Researcher: The surface in question is a patch of loops and neighbouring helices on MJ0448, an uncharacterized protein from Methanocaldococcus jannaschii. The binder is a nanobody, numbered sequentially along its chain rather than by an antibody scheme.

Target: MIKILVDNTAYKKFFAQHGFSALIEINNKRILFDAGQNSITLRENLRLFNEKEGFDYIVLSHGHYDHCDGLKYVIENDLINGKVIAHKDAFLDKYAGNRYIGIDEEIKEYLLKKADLEIIEEPYKIDKDIIVSGYVPREYEYEMEEFQCIKDGKRVKDEVNDDMFLIAKGILITGCSHSGIINVVEYGKKLSEIKGVLGGFHLVGVSDNYLNRIVDYFKSQDFWIMPMHCTGFKALTKLSQLNNFVYGHVGKIIGI

Starting nanobody: QVQLVESGGGMVQPGGSLRLSCAASGFTFSDYAMSWVRRAPGKGPEWVSTISYSGGSTSYADSVKGRFTISRDNAKNTLYLQMNSLKPEDTALYYCARDEIYFEGYFDYWGQGTQVTVSS

Modeller: Every structure and binding effect here is computed, and none has been checked by experiment. The best design so far serves as the parent sequence for the next.

Researcher: The starting nanobody has no reliable placement on the target, so its contacts are unknown. Do T50R in CDR2 and G105S and Y106G in CDR3 weaken the interaction?

Modeller: No, the prediction is equally poor, again without a dependable pose. The parent sequence stays.

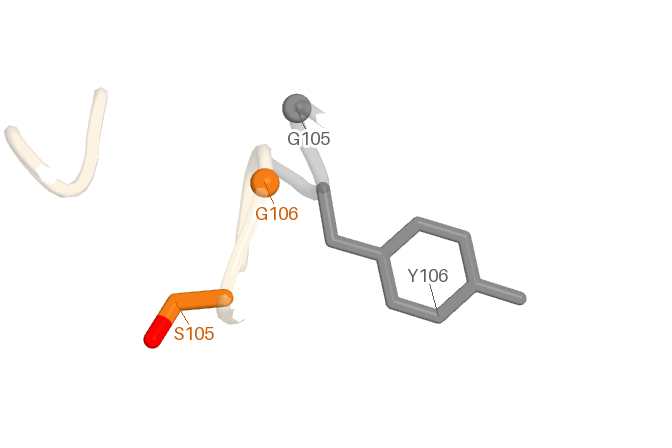
Binder changes G105S and Y106G, with old side chains gray and new ones orange; target residues, blue in other close-ups, are too distant to appear. These views use one predicted model apiece and draw its polar contacts as dashes; the text follows the consensus of the predictions, so the two can differ.

Researcher: Would S59D in CDR2, combined with G105S and Y106G, bind better or worse than the parent sequence?

Modeller: Neither; it is predicted to do just as poorly. No trustworthy interface emerges, and the changes are dropped.

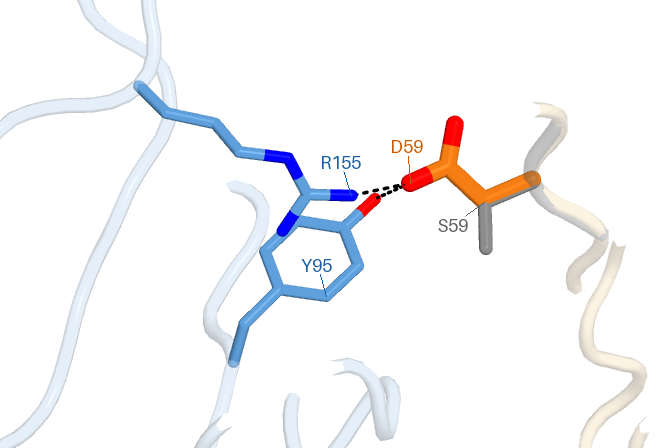
Binder change S59D with target Y95 and R155.

Researcher: Might A33K in CDR1, again with G105S and Y106G, make a weaker binder?

Modeller: Not weaker in the prediction, just equally poor. Its placement remains uncertain, so we keep the starting sequence.

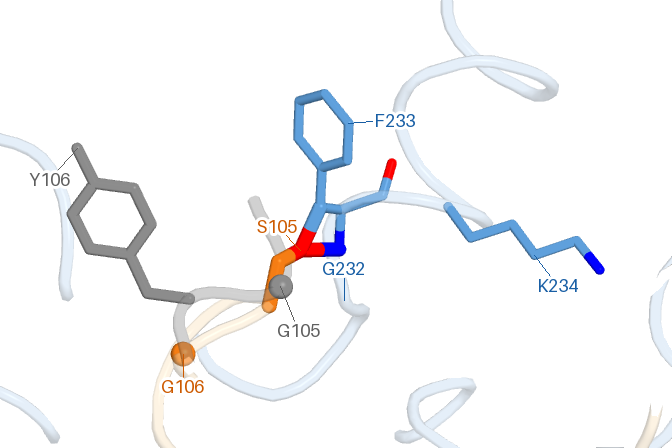
Binder changes G105S and Y106G with target G232, F233 and K234.

Researcher: Does T28Y in CDR1, with I101T, Y102W and F103H in CDR3, weaken the interaction?

Modeller: No, the poor prediction is essentially unaffected. There are no reliable contacts to interpret, and nothing carries forward.

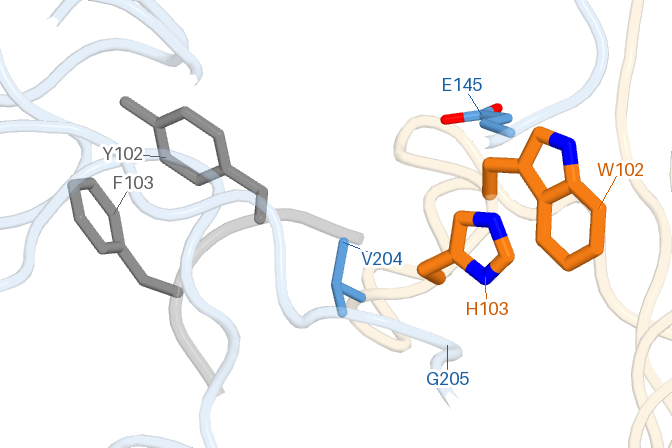
Binder changes Y102W and F103H with target E145, V204 and G205.

Researcher: Would a design with S30D and A33R in CDR1, Y53W in CDR2, K65E in the framework and F103Y in CDR3 bind better or worse?

Modeller: Far better, by prediction, and it becomes the parent sequence. There is now a definite pose. Binder D30 forms a salt bridge and a backbone hydrogen bond with target K72. Binder R33 lies against target Y65 and hydrogen-bonds to the backbone of Y100, despite the positive charge of target R99 nearby. Binder W53 rests against target D69, K72, D104, E106 and I107, while binder E65 and Y103 make no lasting contact. Charge pairing and tryptophan's broad ring plausibly anchor the pose, but no single change can take the credit.

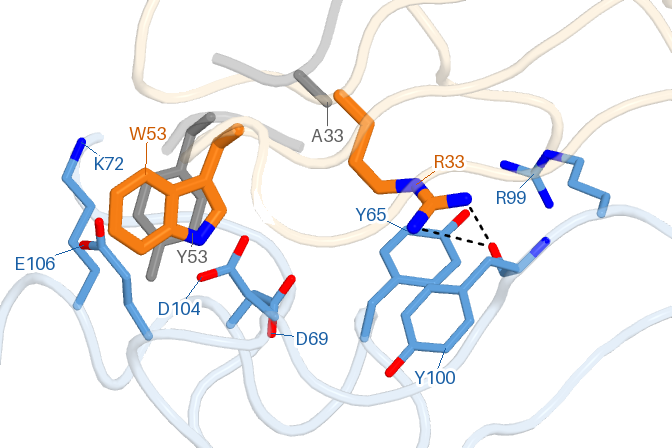
Binder changes Y53W and A33R with target Y65, D69, K72, R99, Y100, D104 and E106.

Researcher: Beside that tryptophan, binder S54 hydrogen-bonds to target D104 and contacts E106. Binder G56 grazes target E105, and binder E100 brushes target Q17, H18 and Q37. I wonder whether W53Y, S54R, G56K and E100T make a weaker binder.

Modeller: Yes, much weaker in the prediction, with no reliable pose, so they are discarded. A smaller ring may lose packing, and arginine may not fit where serine did, even beside acidic residues. The four effects cannot be separated.

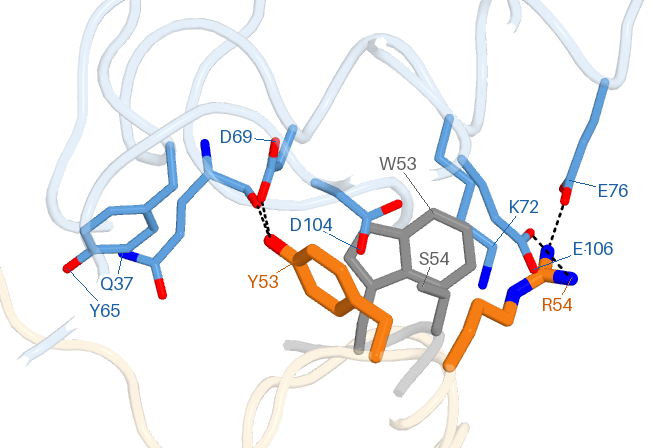
Binder changes W53Y and S54R with target residues including D69, K72, D104 and E106.

Researcher: Binder I101 leans on target R99, and binder Y102 has no consistent partner. Do I101Q and Y102H weaken the interaction?

Modeller: Yes, they are predicted to weaken it greatly, and the placement becomes uncertain. Losing isoleucine's nonpolar contact may contribute, though either change could be responsible. The parent sequence stands.

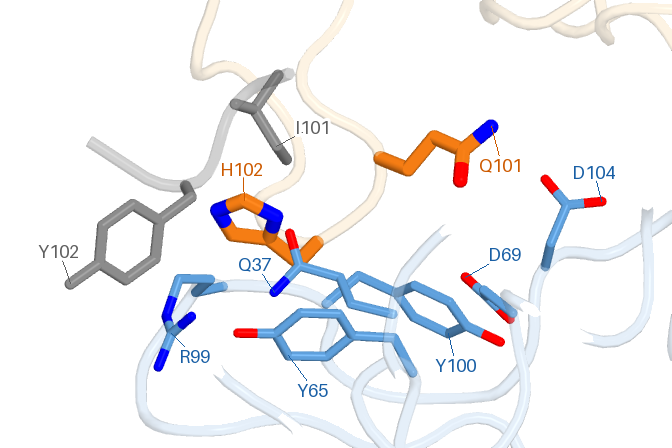
Binder changes I101Q and Y102H with target Q37, Y65, D69, R99, Y100 and D104.

Researcher: Take those same positions, plus binder G105 and Y106, which lack steady contacts. Would I101T, Y102W, G105S and Y106G bind better or worse?

Modeller: Far better, as modelled, and all four carry forward. Binder T101 touches and hydrogen-bonds to target H18, while its backbone bonds to target R99. Binder W102 settles among target Y65, D66, A96, R99, I101 and F147, hydrogen-bonding to E145 and, through its backbone, to R99. Binder E100 gains backbone hydrogen bonds to target Q37 and Y65, and binder Y103 meets target H18.

Tryptophan probably suits this partly aromatic site by offering both a large ring and a hydrogen-bond donor. Binder S105 and G106 have no steady contacts, but could alter the loop's shape. All four changes appeared earlier without benefit, so their value seems to depend on the surrounding sequence.

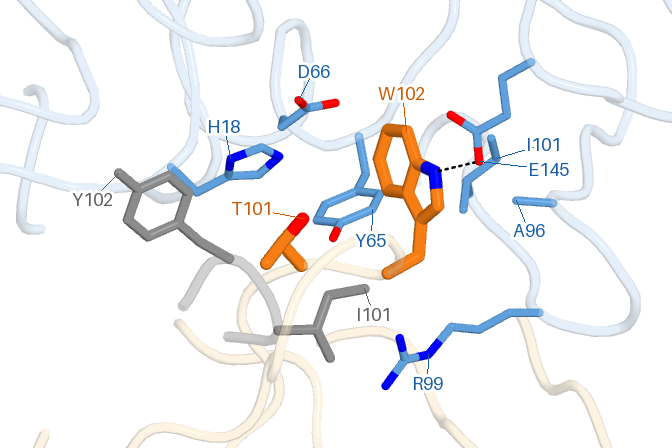
Binder changes I101T and Y102W with target H18, Y65, D66, A96, R99, I101 and E145.

Researcher: Binder R33 contacts target Y65 and bonds to the backbone of Y100. Can you tell me whether R33Y alone makes a weaker binder?

Modeller: Yes, a far weaker one is predicted, without a dependable pose, so R33 stays. Its long, flexible side chain probably reaches the target backbone while lying against the ring, a geometry that rigid tyrosine may not reproduce.

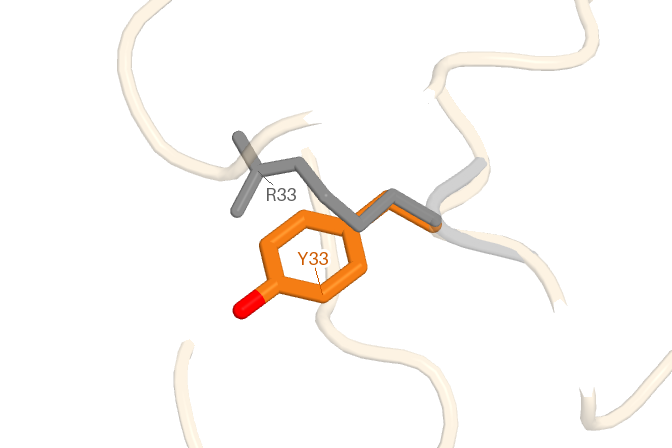
Binder change R33Y, with no target residue near enough to be drawn.

Researcher: Binder T28, T50 and T58 only graze target I40, R99 and Y100, respectively. Do T28E, T50V and T58H weaken the interaction?

Modeller: No, the modelled interaction tightens greatly, giving a new parent sequence. Binder E28 rests on target I40 and forms a salt bridge with R43. Binder V50 and H58 make only glancing contacts. Binder D31 gains contact with target N38 and a hydrogen bond to the backbone of S39. Binder S52 now presses against target D104, while binder S59 loses its packing with target R99. The new charge pair is a tempting explanation, but this design doesn't isolate it.

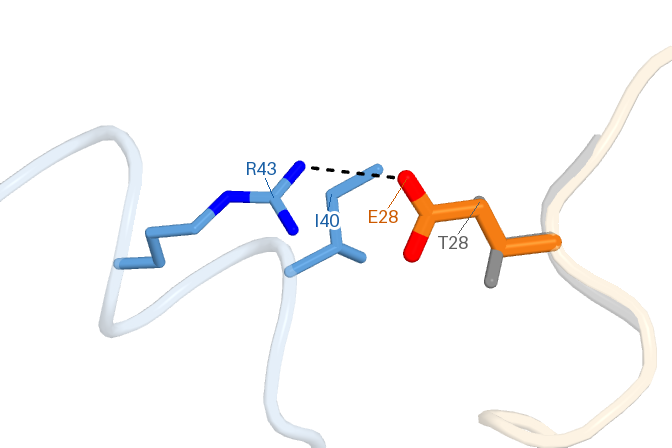
Binder change T28E with target I40 and R43.

Researcher: Binder H58 skims target Y100, binder E65 skims target N98, and binder Y103 now sits against target V204. Would H58F, E65Y and Y103H bind better or worse?

Modeller: Neither; predicted binding is about the same, and the parent sequence stays. Binder F58 still skims target Y100, binder Y65 has no stable partner, and binder H103 brushes target R99 and E145. Other contacts are gained and lost. These positions seem peripheral enough to tolerate the swaps.

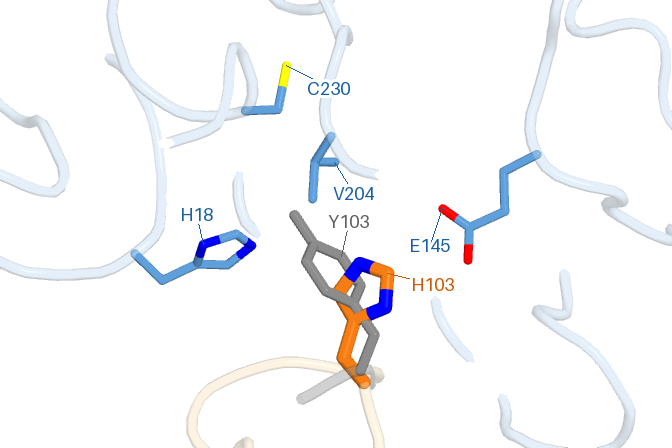
Binder change Y103H with target H18, E145, V204 and C230.

Researcher: Binder R98, at the base of CDR3, has no lasting target contact. Might R98K, together with H58W and Y103H, make a weaker binder?

Modeller: Yes, far weaker by prediction, with no credible placement, and it is set aside. Y103H was tolerated in the previous design, so suspicion falls on the others. Tryptophan might crowd position 58, or binder R98 might support its loop, but the contacts don't settle it.

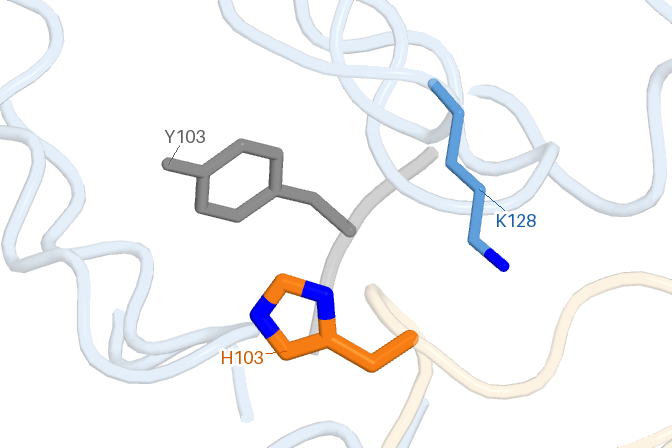
Binder change Y103H with target K128.

Researcher: With binder Y103 against target V204 and binder S105 unengaged, do Y103H and S105Y weaken the interaction?

Modeller: No, the computed interaction is essentially unaffected. Binder H103 lightly touches target H18, E145, H202 and V204, binder Y105 finds no steady partner, and binder D31 loses its packing against target I40. Close packing at position 103 appears dispensable. Neither change is kept.

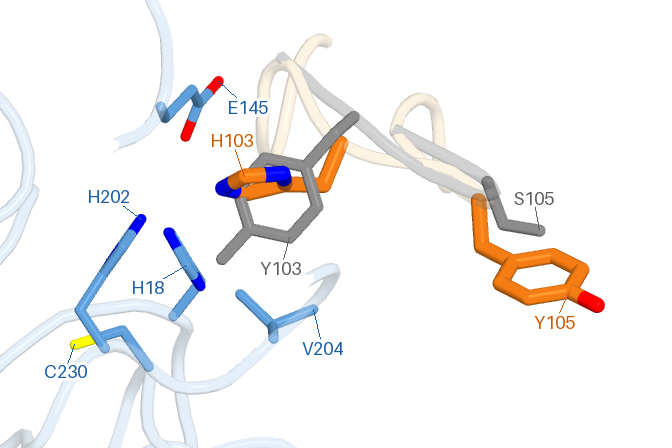
Binder changes Y103H and S105Y with target H18, E145, H202, V204 and C230.

Researcher: Binder E28 contacts target I40 and pairs with R43. Would E28Y bind better or worse?

Modeller: Neither; about the same is expected, and E28 stays. Tyrosine keeps the I40 contact but loses the salt bridge, and binder D31 loses its packing with target N38 and its bond to the S39 backbone. The charge pair therefore looks unnecessary when tyrosine is there, which cautions against crediting it with the earlier gain.

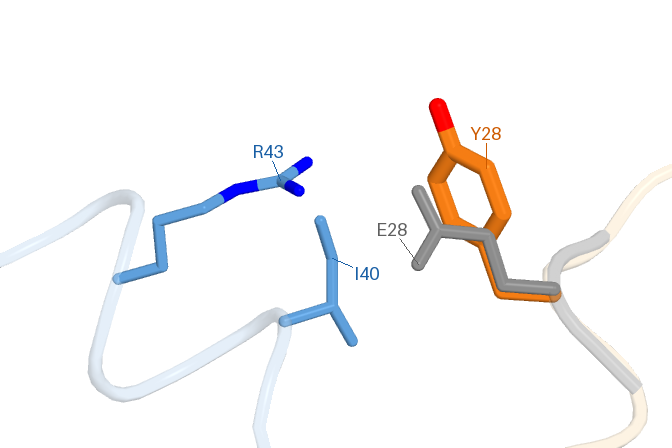
Binder change E28Y with target I40 and R43.

Researcher: Binder S54 hydrogen-bonds to target D104 through both backbone and side chain, and touches E106. I wonder whether S54H makes a weaker binder.

Modeller: Yes, it is predicted to be much weaker, so serine stays. Histidine keeps the backbone bond and the E106 contact but loses the side-chain bond, and binder W53 no longer packs against target E106. Contacts gained in CDR3 don't compensate. Serine's small hydroxyl probably satisfies the aspartate while leaving room for the neighbouring tryptophan.

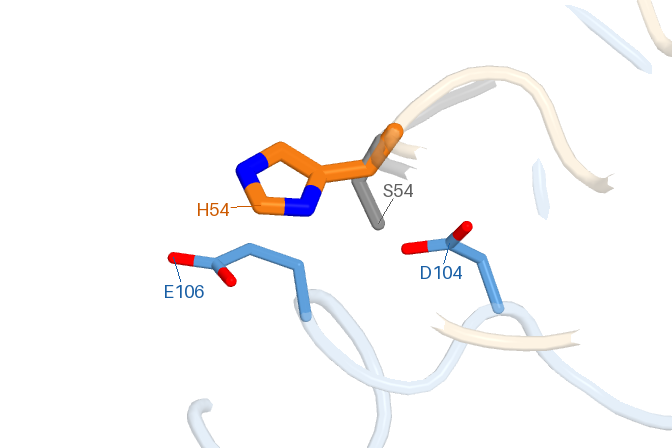
Binder change S54H with target D104 and E106.

Researcher: Which design is best overall?

Modeller: The one carrying T28E, S30D, A33R, T50V, Y53W, T58H, K65E, I101T, Y102W, F103Y, G105S and Y106G. It has a confidently modelled interface and is predicted to bind far better than the start.

Final nanobody: QVQLVESGGGMVQPGGSLRLSCAASGFEFDDYRMSWVRRAPGKGPEWVSVISWSGGSHSYADSVEGRFTISRDNAKNTLYLQMNSLKPEDTALYYCARDETWYESGFDYWGQGTQVTVSS

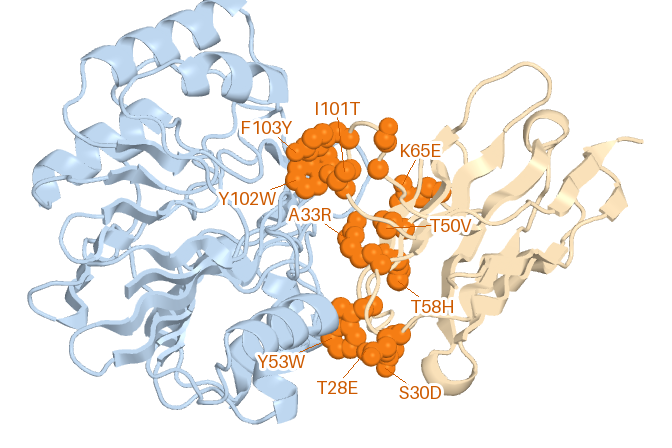
The whole final complex, with the target pale blue, the binder pale orange and side chains that differ from the start as orange spheres.

Researcher: What does this target want from a binder?

Modeller: The predictions favor two large aromatic anchors: binder W53 against target D69, K72, D104, E106 and I107, and binder W102 among target Y65, R99, I101 and F147. Around them, they favor acidic binder residues at 30 and 31 facing target K72, binder D99 paired with target R99, and a small hydrogen-bonding residue at binder 101 beside target H18. These preferences are inferred from contacts and combined changes.

Single changes give firmer support for binder R33, reaching the backbone of target Y100, and binder S54, bonding to target D104. Binder position 28 accepts glutamate or tyrosine against target I40, and positions 58, 65, 103 and 105 allow some variation. The predictions argue against tyrosine at 33, bulky residues at 54, I101Q paired with Y102H, and H58W combined with R98K and Y103H.